# Fitting an antibody to a Chloroflexota toxin-antitoxin protein

The surface this antibody covers is built from strands and adjoining loops, with arginines and lysines lying among hydrophobic and small polar side chains. It belongs to the cytotoxic translational repressor of a toxin-antitoxin stability system from a Chloroflexota bacterium.

Target sequence: MPSTLQKKDQLRVSTNIEGTPVCIARDAKPERIIRIYQQWHGPTEAHCDSGRTYYKIRTSKGIVCDIYREDMSQTWHIGQIYS

The binder is an antibody Fv, a pair of heavy-chain and light-chain variable domains.

Starting design: VH: EVQLVESGAEVKKPGSSVKVSCMASGGTFSNYYFSWVRQAPGQGLEWMGGIIPISGVTNYAQKFQGRVTITADASTSTVYMELSSLRSEDTAVYYCARENYDEDRYAGDFAMDVWGQGTTVTVSS VL: QSALTQPASLSGSPGQSITISCSGSSSDIFLLAFVSWYQQHPGKAPKLIIYDVDKRPSGVSDRLSGSKSGTTASLTISGLQAEDEADYYCSSYDQNLRAVFGGGTKLTVL

This is the structural model for those sequences.
Amino acid sequence: MPSTLQKKDQLRVSTNIEGTPVCIARDAKPERIIRIYQQWHGPTEAHCDSGRTYYKIRTSKGIVCDIYREDMSQTWHIGQIYS
Amino acid sequence: EVQLVESGAEVKKPGSSVKVSCMASGGTFSNYYFSWVRQAPGQGLEWMGGIIPISGVTNYAQKFQGRVTITADASTSTVYMELSSLRSEDTAVYYCARENYDEDRYAGDFAMDVWGQGTTVTVSS
Amino acid sequence: QSALTQPASLSGSPGQSITISCSGSSSDIFLLAFVSWYQQHPGKAPKLIIYDVDKRPSGVSDRLSGSKSGTTASLTISGLQAEDEADYYCSSYDQNLRAVFGGGTKLTVL
Repeated sequence: MPSTLQKKDQLRVSTNIEGTPVCIARDAKPERIIRIYQQWHGPTEAHCDSGRTYYKIRTSKGIVCDIYREDMSQTWHIGQIYS
Repeated sequence: EVQLVESGAEVKKPGSSVKVSCMASGGTFSNYYFSWVRQAPGQGLEWMGGIIPISGVTNYAQKFQGRVTITADASTSTVYMELSSLRSEDTAVYYCARENYDEDRYAGDFAMDVWGQGTTVTVSS
Repeated sequence: QSALTQPASLSGSPGQSITISCSGSSSDIFLLAFVSWYQQHPGKAPKLIIYDVDKRPSGVSDRLSGSKSGTTASLTISGLQAEDEADYYCSSYDQNLRAVFGGGTKLTVL
């Protein structure tokens, strides 16, 4: 399927009170995060001071993907989609 | 079809704790979101918290944070809710509920499609 | 108080249509996009009747319909019947994915 994304899409992510992501939504269609396989901190770009916090997740709809939070802006984004 | 069967009624003293169980039968357990919802006599529904058993990830209503603990045991397909420091105001029916499911019967995330029969907890001095 | 406001009681006559409102009271409930409705008869567990604002689970009568406008969701029951006499709750989620129930509406069919 060709991507229709013209620029980095901001993902809506809900966290519980402990800061653990529990839901993602794109286009107002929320899906629960039912499993987090990994959490890690990723690379920063050379001219950017922000780091990223990554999660490899499975959703209630069976999607397996990475999501990440830009640590400076606190915005969330979808990364690699595996399913 | 999946059914949720809760443990039996409890009578408790103020200051004690109660642990209610909710056993899921008739299907997969670990990938589904389970909630605990209570209802005091003559009152409305009040969400307490929920859990996804496969990850153990919980979320709690702010009112109950620190007093409620929700856990799951995949080997018995059972979710538990433990409420501590009981008061008379905690007298209620405690329901477990589950979101669904497979593609053919999807009621969607964020909808409590399957409910237990309720467990009455009475807190009296 | 609940962040979702419902009328405490409503009544209607057999055959009428009745609408139960569910209003968000603050920006903390701004995500009413995923409203569900539950019906509860006395002594029974709640039953899901509407999910995702306007969708019905299998086996729920098409006399029941849901809608939303702005920060208000609505449940409409057409062709009111005696078995519709029950308590009705709306539910949605806050920004931290905590569920919230409205205070409930007792519907009487006279």

All structures and outcomes here are computed rather than measured, so real binding may differ. Each trial alters the template, meaning the best design so far, and is judged against it. Residues are numbered sequentially along each chain, not by an antibody scheme.

## 1. What does light-chain R98T do in CDR-L3?

Result: The variant is predicted to bind better and becomes the template. Neither arginine nor threonine keeps a steady contact with the target, though light-chain Phe34 gains one with target Lys29. Removing a positive charge near a basic surface may be what helps.

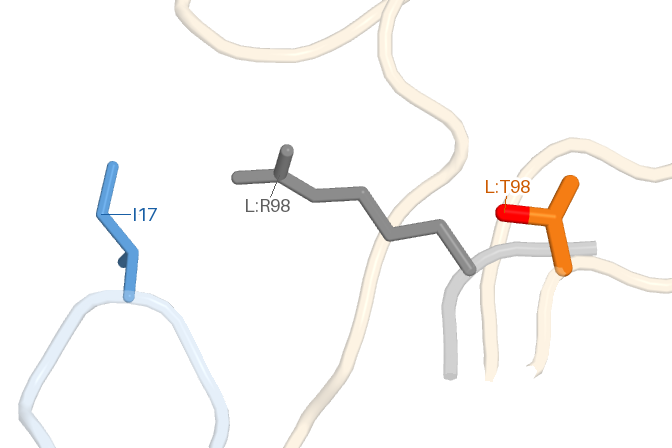
Light-chain R98T with target Ile17, showing the old side chain in gray, the new in orange and the target in blue. Dashes in these pictures mark polar contacts in a single prediction; the text follows the consensus of the predictions, so the two can differ.

## 2. How do heavy-chain I52F and light-chain D52L fare together?

Result: Predicted binding is far worse. In the template, heavy-chain Ile52 rests on target Ile34, and light-chain Asp52 forms a salt bridge with target Lys29. The variant cannot be placed reliably, and added bulk, lost charge or both could be responsible.

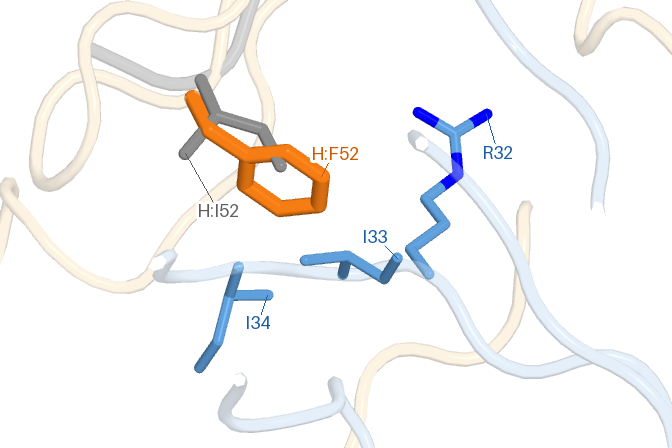
Heavy-chain I52F with target Arg32, Ile33 and Ile34.

## 3. What happens with heavy-chain D109Y in CDR-H3?

Result: This change is predicted to bind worse. Heavy-chain Asp109 lies against target Glu31 and Arg32, hydrogen-bonds to Ser60 and forms a salt bridge with Lys61. Tyrosine's placement is uncertain, but its neutral ring cannot supply that charge pairing.

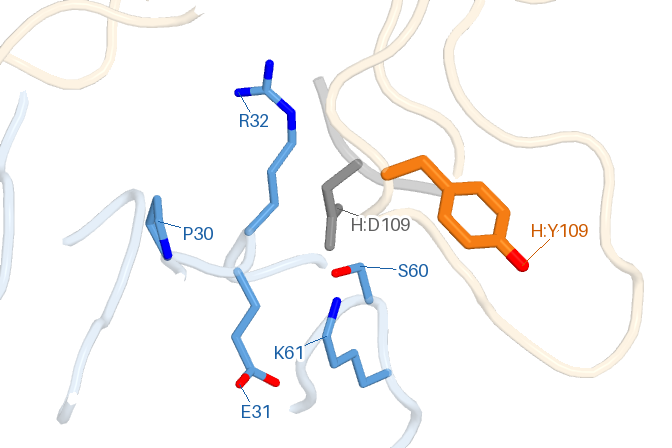
Heavy-chain D109Y, laid onto the earlier design's pose, with target Glu31, Arg32, Ser60 and Lys61.

## 4. What follows from heavy-chain N31D and Y33R in CDR-H1?

Result: The pair is predicted to bind far worse. Beforehand, heavy-chain Asn31 touches target Ile34 and heavy-chain Tyr33 lies against target Arg32; afterward, no dependable arrangement emerges. An arginine facing another arginine is a plausible problem, although this trial cannot separate the changes.

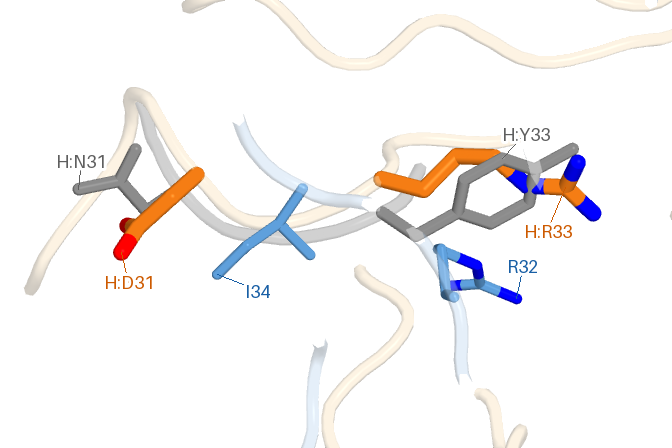
Heavy-chain N31D and Y33R with target Arg32 and Ile34.

## 5. How does heavy-chain N31Y combine with D109G?

Result: Binding is predicted to be worse. The variant's position is unclear, so the fate of heavy-chain Asn31's contact with target Ile34 is unknown. Glycine lacks the side chain that holds target Ser60 and Lys61, but either change could contribute.

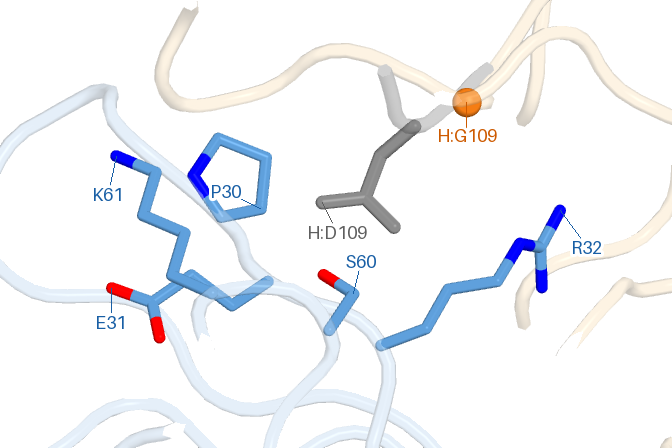
Heavy-chain D109G with target Glu31, Arg32, Ser60 and Lys61.

## 6. What does light-chain L97Y do in CDR-L3?

Result: The variant is predicted to bind about as well, and the template stays. Tyrosine keeps leucine's contacts with target Ser14 and Cys23 and also reaches Pro30. Meanwhile, heavy-chain Asn31 loses touch with target Ile34, perhaps offsetting the ring's extra reach.

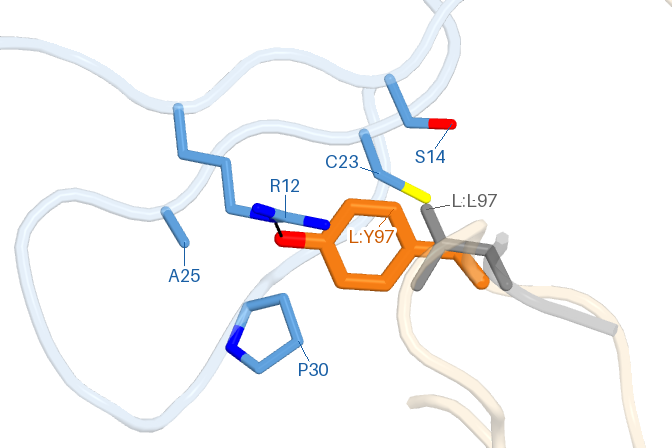
Light-chain L97Y with target Ser14, Cys23 and Pro30.

## 7. What comes of heavy-chain N31W and Y33W?

Result: With both tryptophans, the design is predicted to bind worse. The original residues meet target Ile34 and Arg32, respectively, while their replacements have no trustworthy placement. The larger rings may crowd this part of the interface.

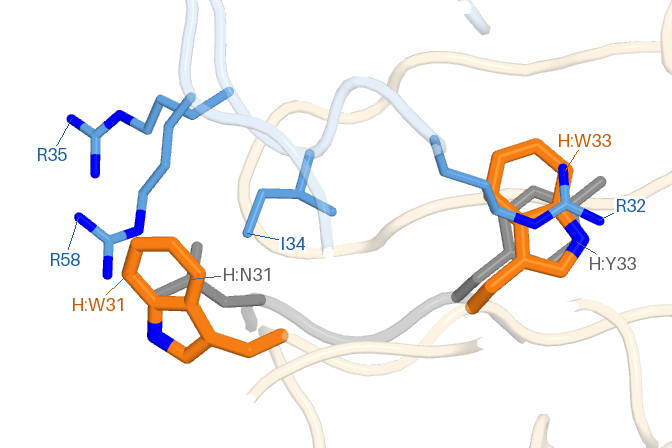
Heavy-chain N31W and Y33W with target Arg32, Ile34, Arg35 and Arg58.

## 8. How do heavy-chain V57I and R105D fare together?

Result: Predicted binding is better, and both changes enter the template. In CDR-H2, valine touches target Thr20, whereas the longer isoleucine settles against hydrophobic Val22 and Ile36. In CDR-H3, an arginine with no stable partner becomes an aspartate that grazes target Lys61.

Heavy-chain Ser55 also gains a hydrogen bond to the backbone of target Ile34, and heavy-chain Ile52 and Tyr106 reach target Arg32 and Lys29, respectively. Closer packing, a more suitable charge or both could explain the gain.

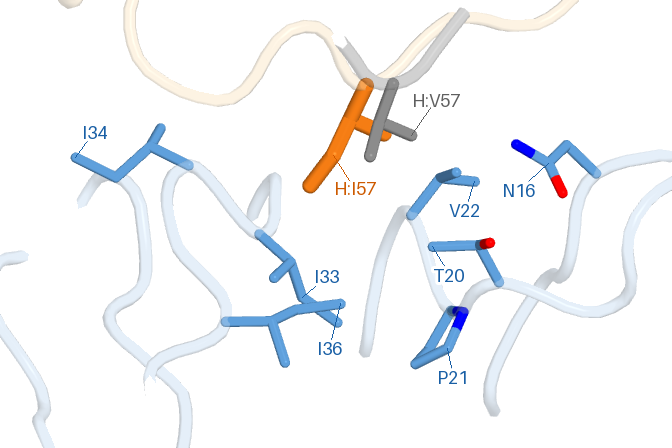
Heavy-chain V57I with target Thr20, Val22 and Ile36.

## 9. What happens with heavy-chain I57L and light-chain F34P?

Result: Predicted binding is essentially unchanged. Leucine stays on target Ile36 and trades Val22 for Ile33. In CDR-L1, proline gives up phenylalanine's contacts with target Lys29 and Pro30. Light-chain Phe30 also leaves target Ala25 and Pro30, while light-chain Leu32 finds target Arg12. This loop's packing seems adaptable, but neither change is kept.

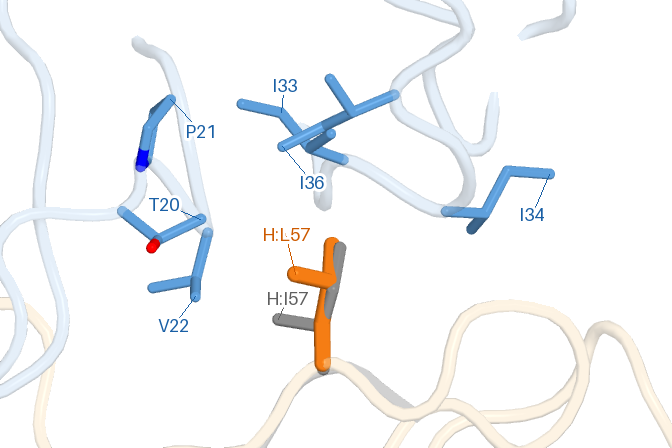
Heavy-chain I57L with target Val22, Ile33 and Ile36.

## 10. What does heavy-chain Y106D do in CDR-H3?

Result: The design is predicted to bind much as before, so tyrosine stays. Its packing against target Lys29 and Lys61 gives way to a backbone hydrogen bond with Lys61, and light-chain Asp52 gains a salt bridge to target Lys29. These exchanges may roughly cancel.

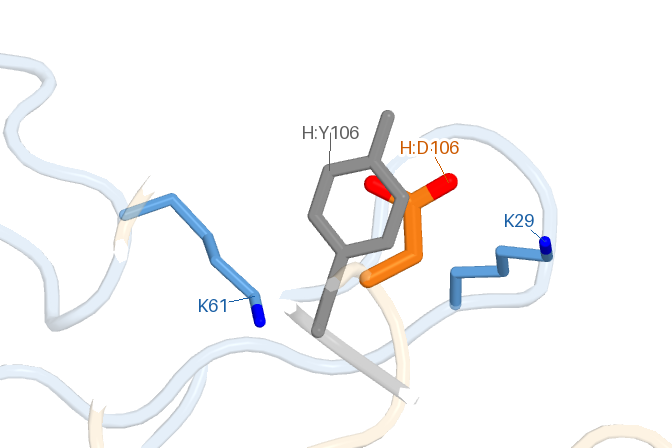
Heavy-chain Y106D with target Lys29 and Lys61.

## 11. How does heavy-chain I52F fare alone?

Result: It is predicted to bind worse. Phenylalanine keeps isoleucine's contacts with target Arg32 and Ile34 and adds Ile33, while its CDR-H2 neighbors reach target Arg35. However, heavy-chain Phe110 leaves target Cys23, and light-chain Asn96 and Leu97 lose target Ser14, which bonds to light-chain Gln95 instead. The ring may gain local contact by disturbing the wider fit.

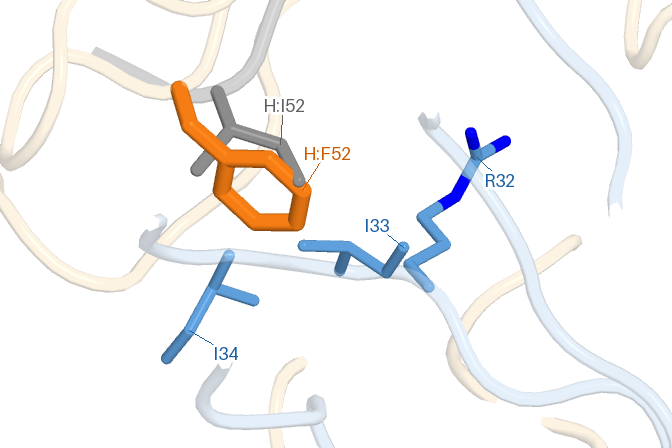
Heavy-chain I52F with target Arg32, Ile33 and Ile34.

## 12. What follows from heavy-chain E99R in CDR-H3?

Result: The charge reversal is predicted to bind far worse. Glutamate forms a salt bridge with target Arg32, and the arginine variant cannot be positioned with confidence. The likely reason is that attraction has become repulsion.

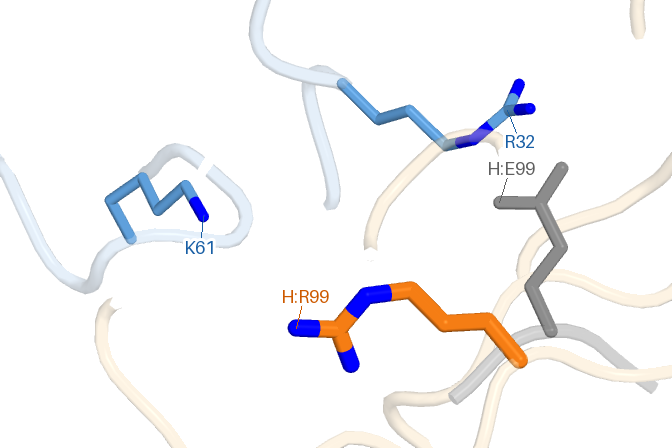
Heavy-chain E99R with target Arg32 and Lys61.

## 13. How does heavy-chain T58A combine with E99Q?

Result: Far worse binding is predicted. Alanine preserves threonine's hydrogen bond to target Asn16, which uses the binder's backbone. Glutamine only brushes target Arg32, where glutamate makes a salt bridge, and light-chain Phe30 loses target Pro30. The missing charge is the likelier cause, though T58A is not tested alone.

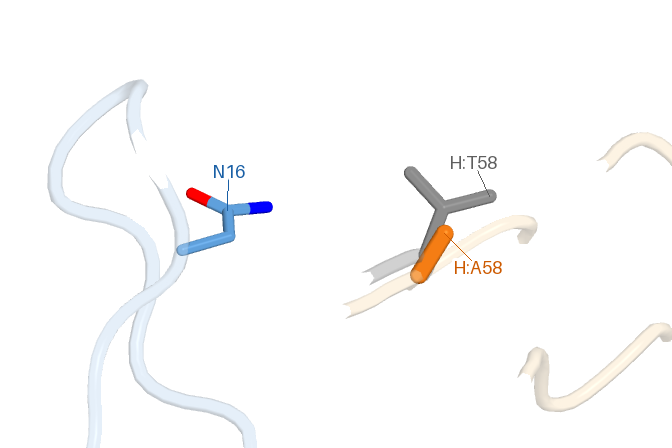
Heavy-chain T58A with target Asn16.

## 14. What does heavy-chain S55N do in CDR-H2?

Result: This variant is predicted to bind far worse. Serine and asparagine both hydrogen-bond to the backbone of target Ile34, although heavy-chain Phe110 loses its contact with target Cys23. Space may be tight, but the contacts do not explain so large a drop.

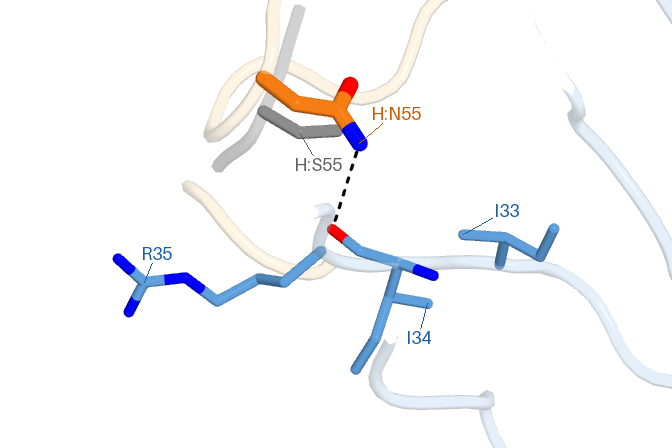
Heavy-chain S55N with target Ile33, Ile34 and Arg35.

## 15. What happens with light-chain F30A in CDR-L1?

Result: Predicted binding stays about level, and the change is not kept. Phenylalanine covers target Ala25, Ala28 and Pro30, while alanine makes no lasting contact. The ring apparently contributes little despite the surface it touches.

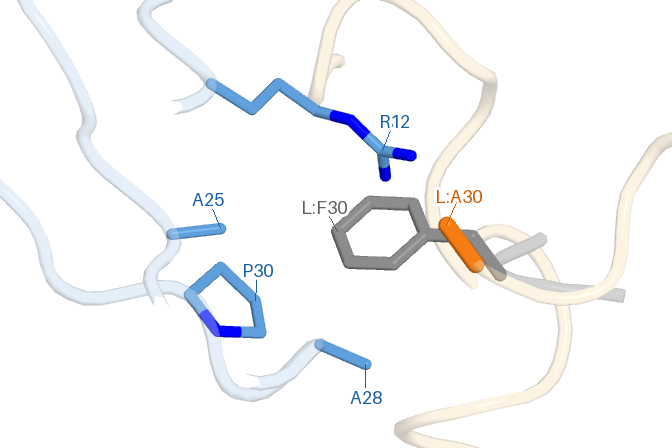
Light-chain F30A with target Arg12, Ala25, Ala28 and Pro30.

## 16. What comes of light-chain L97A?

Result: The design is predicted to bind better and becomes the template. Leucine presses against target Ser14, Cys23 and Pro30, whereas alanine only skims Ser14, Val22 and Cys23. The backbone hydrogen bond to target Ser14 passes from light-chain Asn96 to Gln95, and heavy-chain Ile52 leaves target Arg32. A small residue may let CDR-L3 settle differently, although tyrosine's neutral outcome argues against a simple size rule.

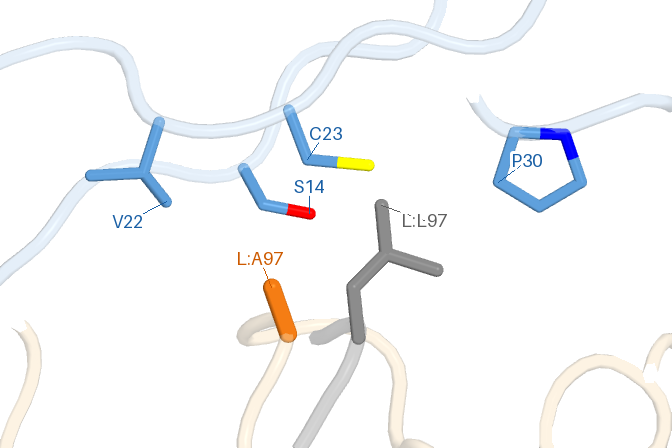
Light-chain L97A with target Ser14, Val22, Cys23 and Pro30.

## 17. How does heavy-chain Y33R fare alone?

Result: Binding is predicted to be far worse. Arginine lies against target Arg32 as tyrosine does, but brings like charges together. Heavy-chain Glu103 and Asp105 also lose contacts with target Lys61. Repulsion is a reasonable inference, and this change could account for much of trial 4's loss.

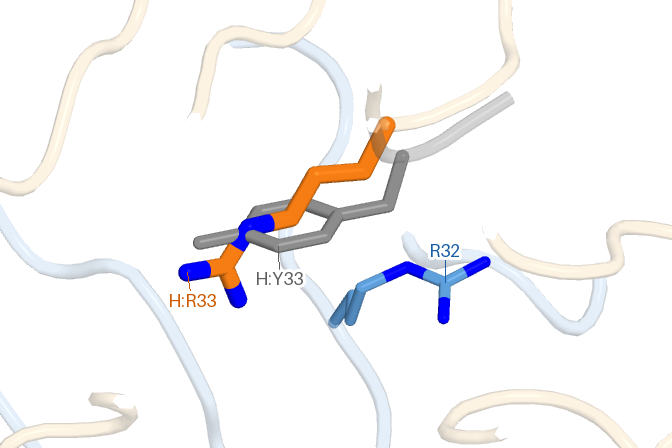
Heavy-chain Y33R with target Arg32.

## 18. What follows from heavy-chain D109G and light-chain A97M?

Result: The pair is predicted to bind worse and is not kept. Glycine loses aspartate's bonds to target Ser60 and Lys61 and scarcely reaches Arg32, while heavy-chain Glu103 loses its salt bridge with target Arg58. Methionine sits more firmly on target Cys23 than alanine does. Lost polar bonds, restored bulk or both may be responsible.

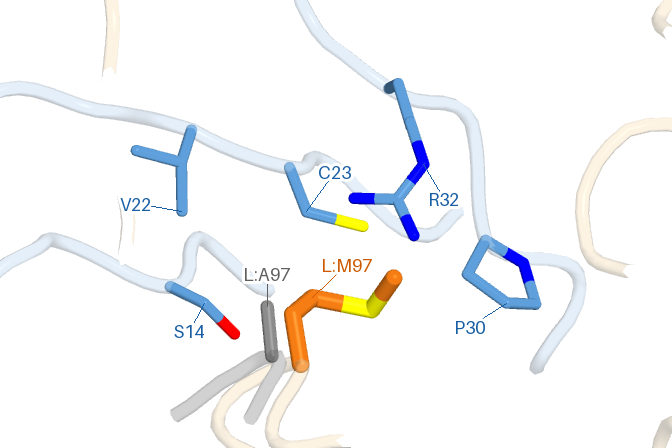
Light-chain A97M with target Ser14, Val22, Cys23 and Pro30.

## What this target wants from a binder

The best design comes from trial 16 and carries heavy-chain V57I and R105D with light-chain L97A and R98T. It is predicted to bind far better than the start, with moderate confidence in the modelled interface.

Final design: VH: EVQLVESGAEVKKPGSSVKVSCMASGGTFSNYYFSWVRQAPGQGLEWMGGIIPISGITNYAQKFQGRVTITADASTSTVYMELSSLRSEDTAVYYCARENYDEDDYAGDFAMDVWGQGTTVTVSS VL: QSALTQPASLSGSPGQSITISCSGSSSDIFLLAFVSWYQQHPGKAPKLIIYDVDKRPSGVSDRLSGSKSGTTASLTISGLQAEDEADYYCSSYDQNATAVFGGGTKLTVL

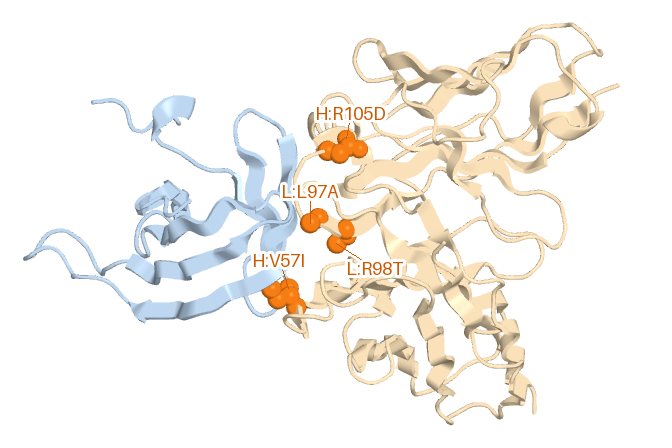
The final complex, with the target in pale blue, the binder in pale orange and side chains that differ from the start as orange spheres.

The predictions favor an acidic CDR-H3 facing the target's basic residues. Heavy-chain Glu99 pairs with target Arg32, which also rests against heavy-chain Tyr33 and Phe110. Heavy-chain Asp109 holds target Ser60 and Lys61, and every variant lacking either acid fares worse.

In CDR-H2, they favor aliphatic side chains at heavy-chain positions 52 and 57, against target Ile34, Val22 and Ile36, with a small serine at heavy-chain position 55 bonding to the target's backbone. The light chain appears more forgiving: the Phe30 ring is dispensable, alanine does best at position 97, and threonine is preferred to arginine at 98.

The changes to avoid, by these predictions, are positive charges beside target Arg32, removal of the acids at heavy-chain positions 99 and 109, and extra bulk at heavy-chain positions 52 and 55.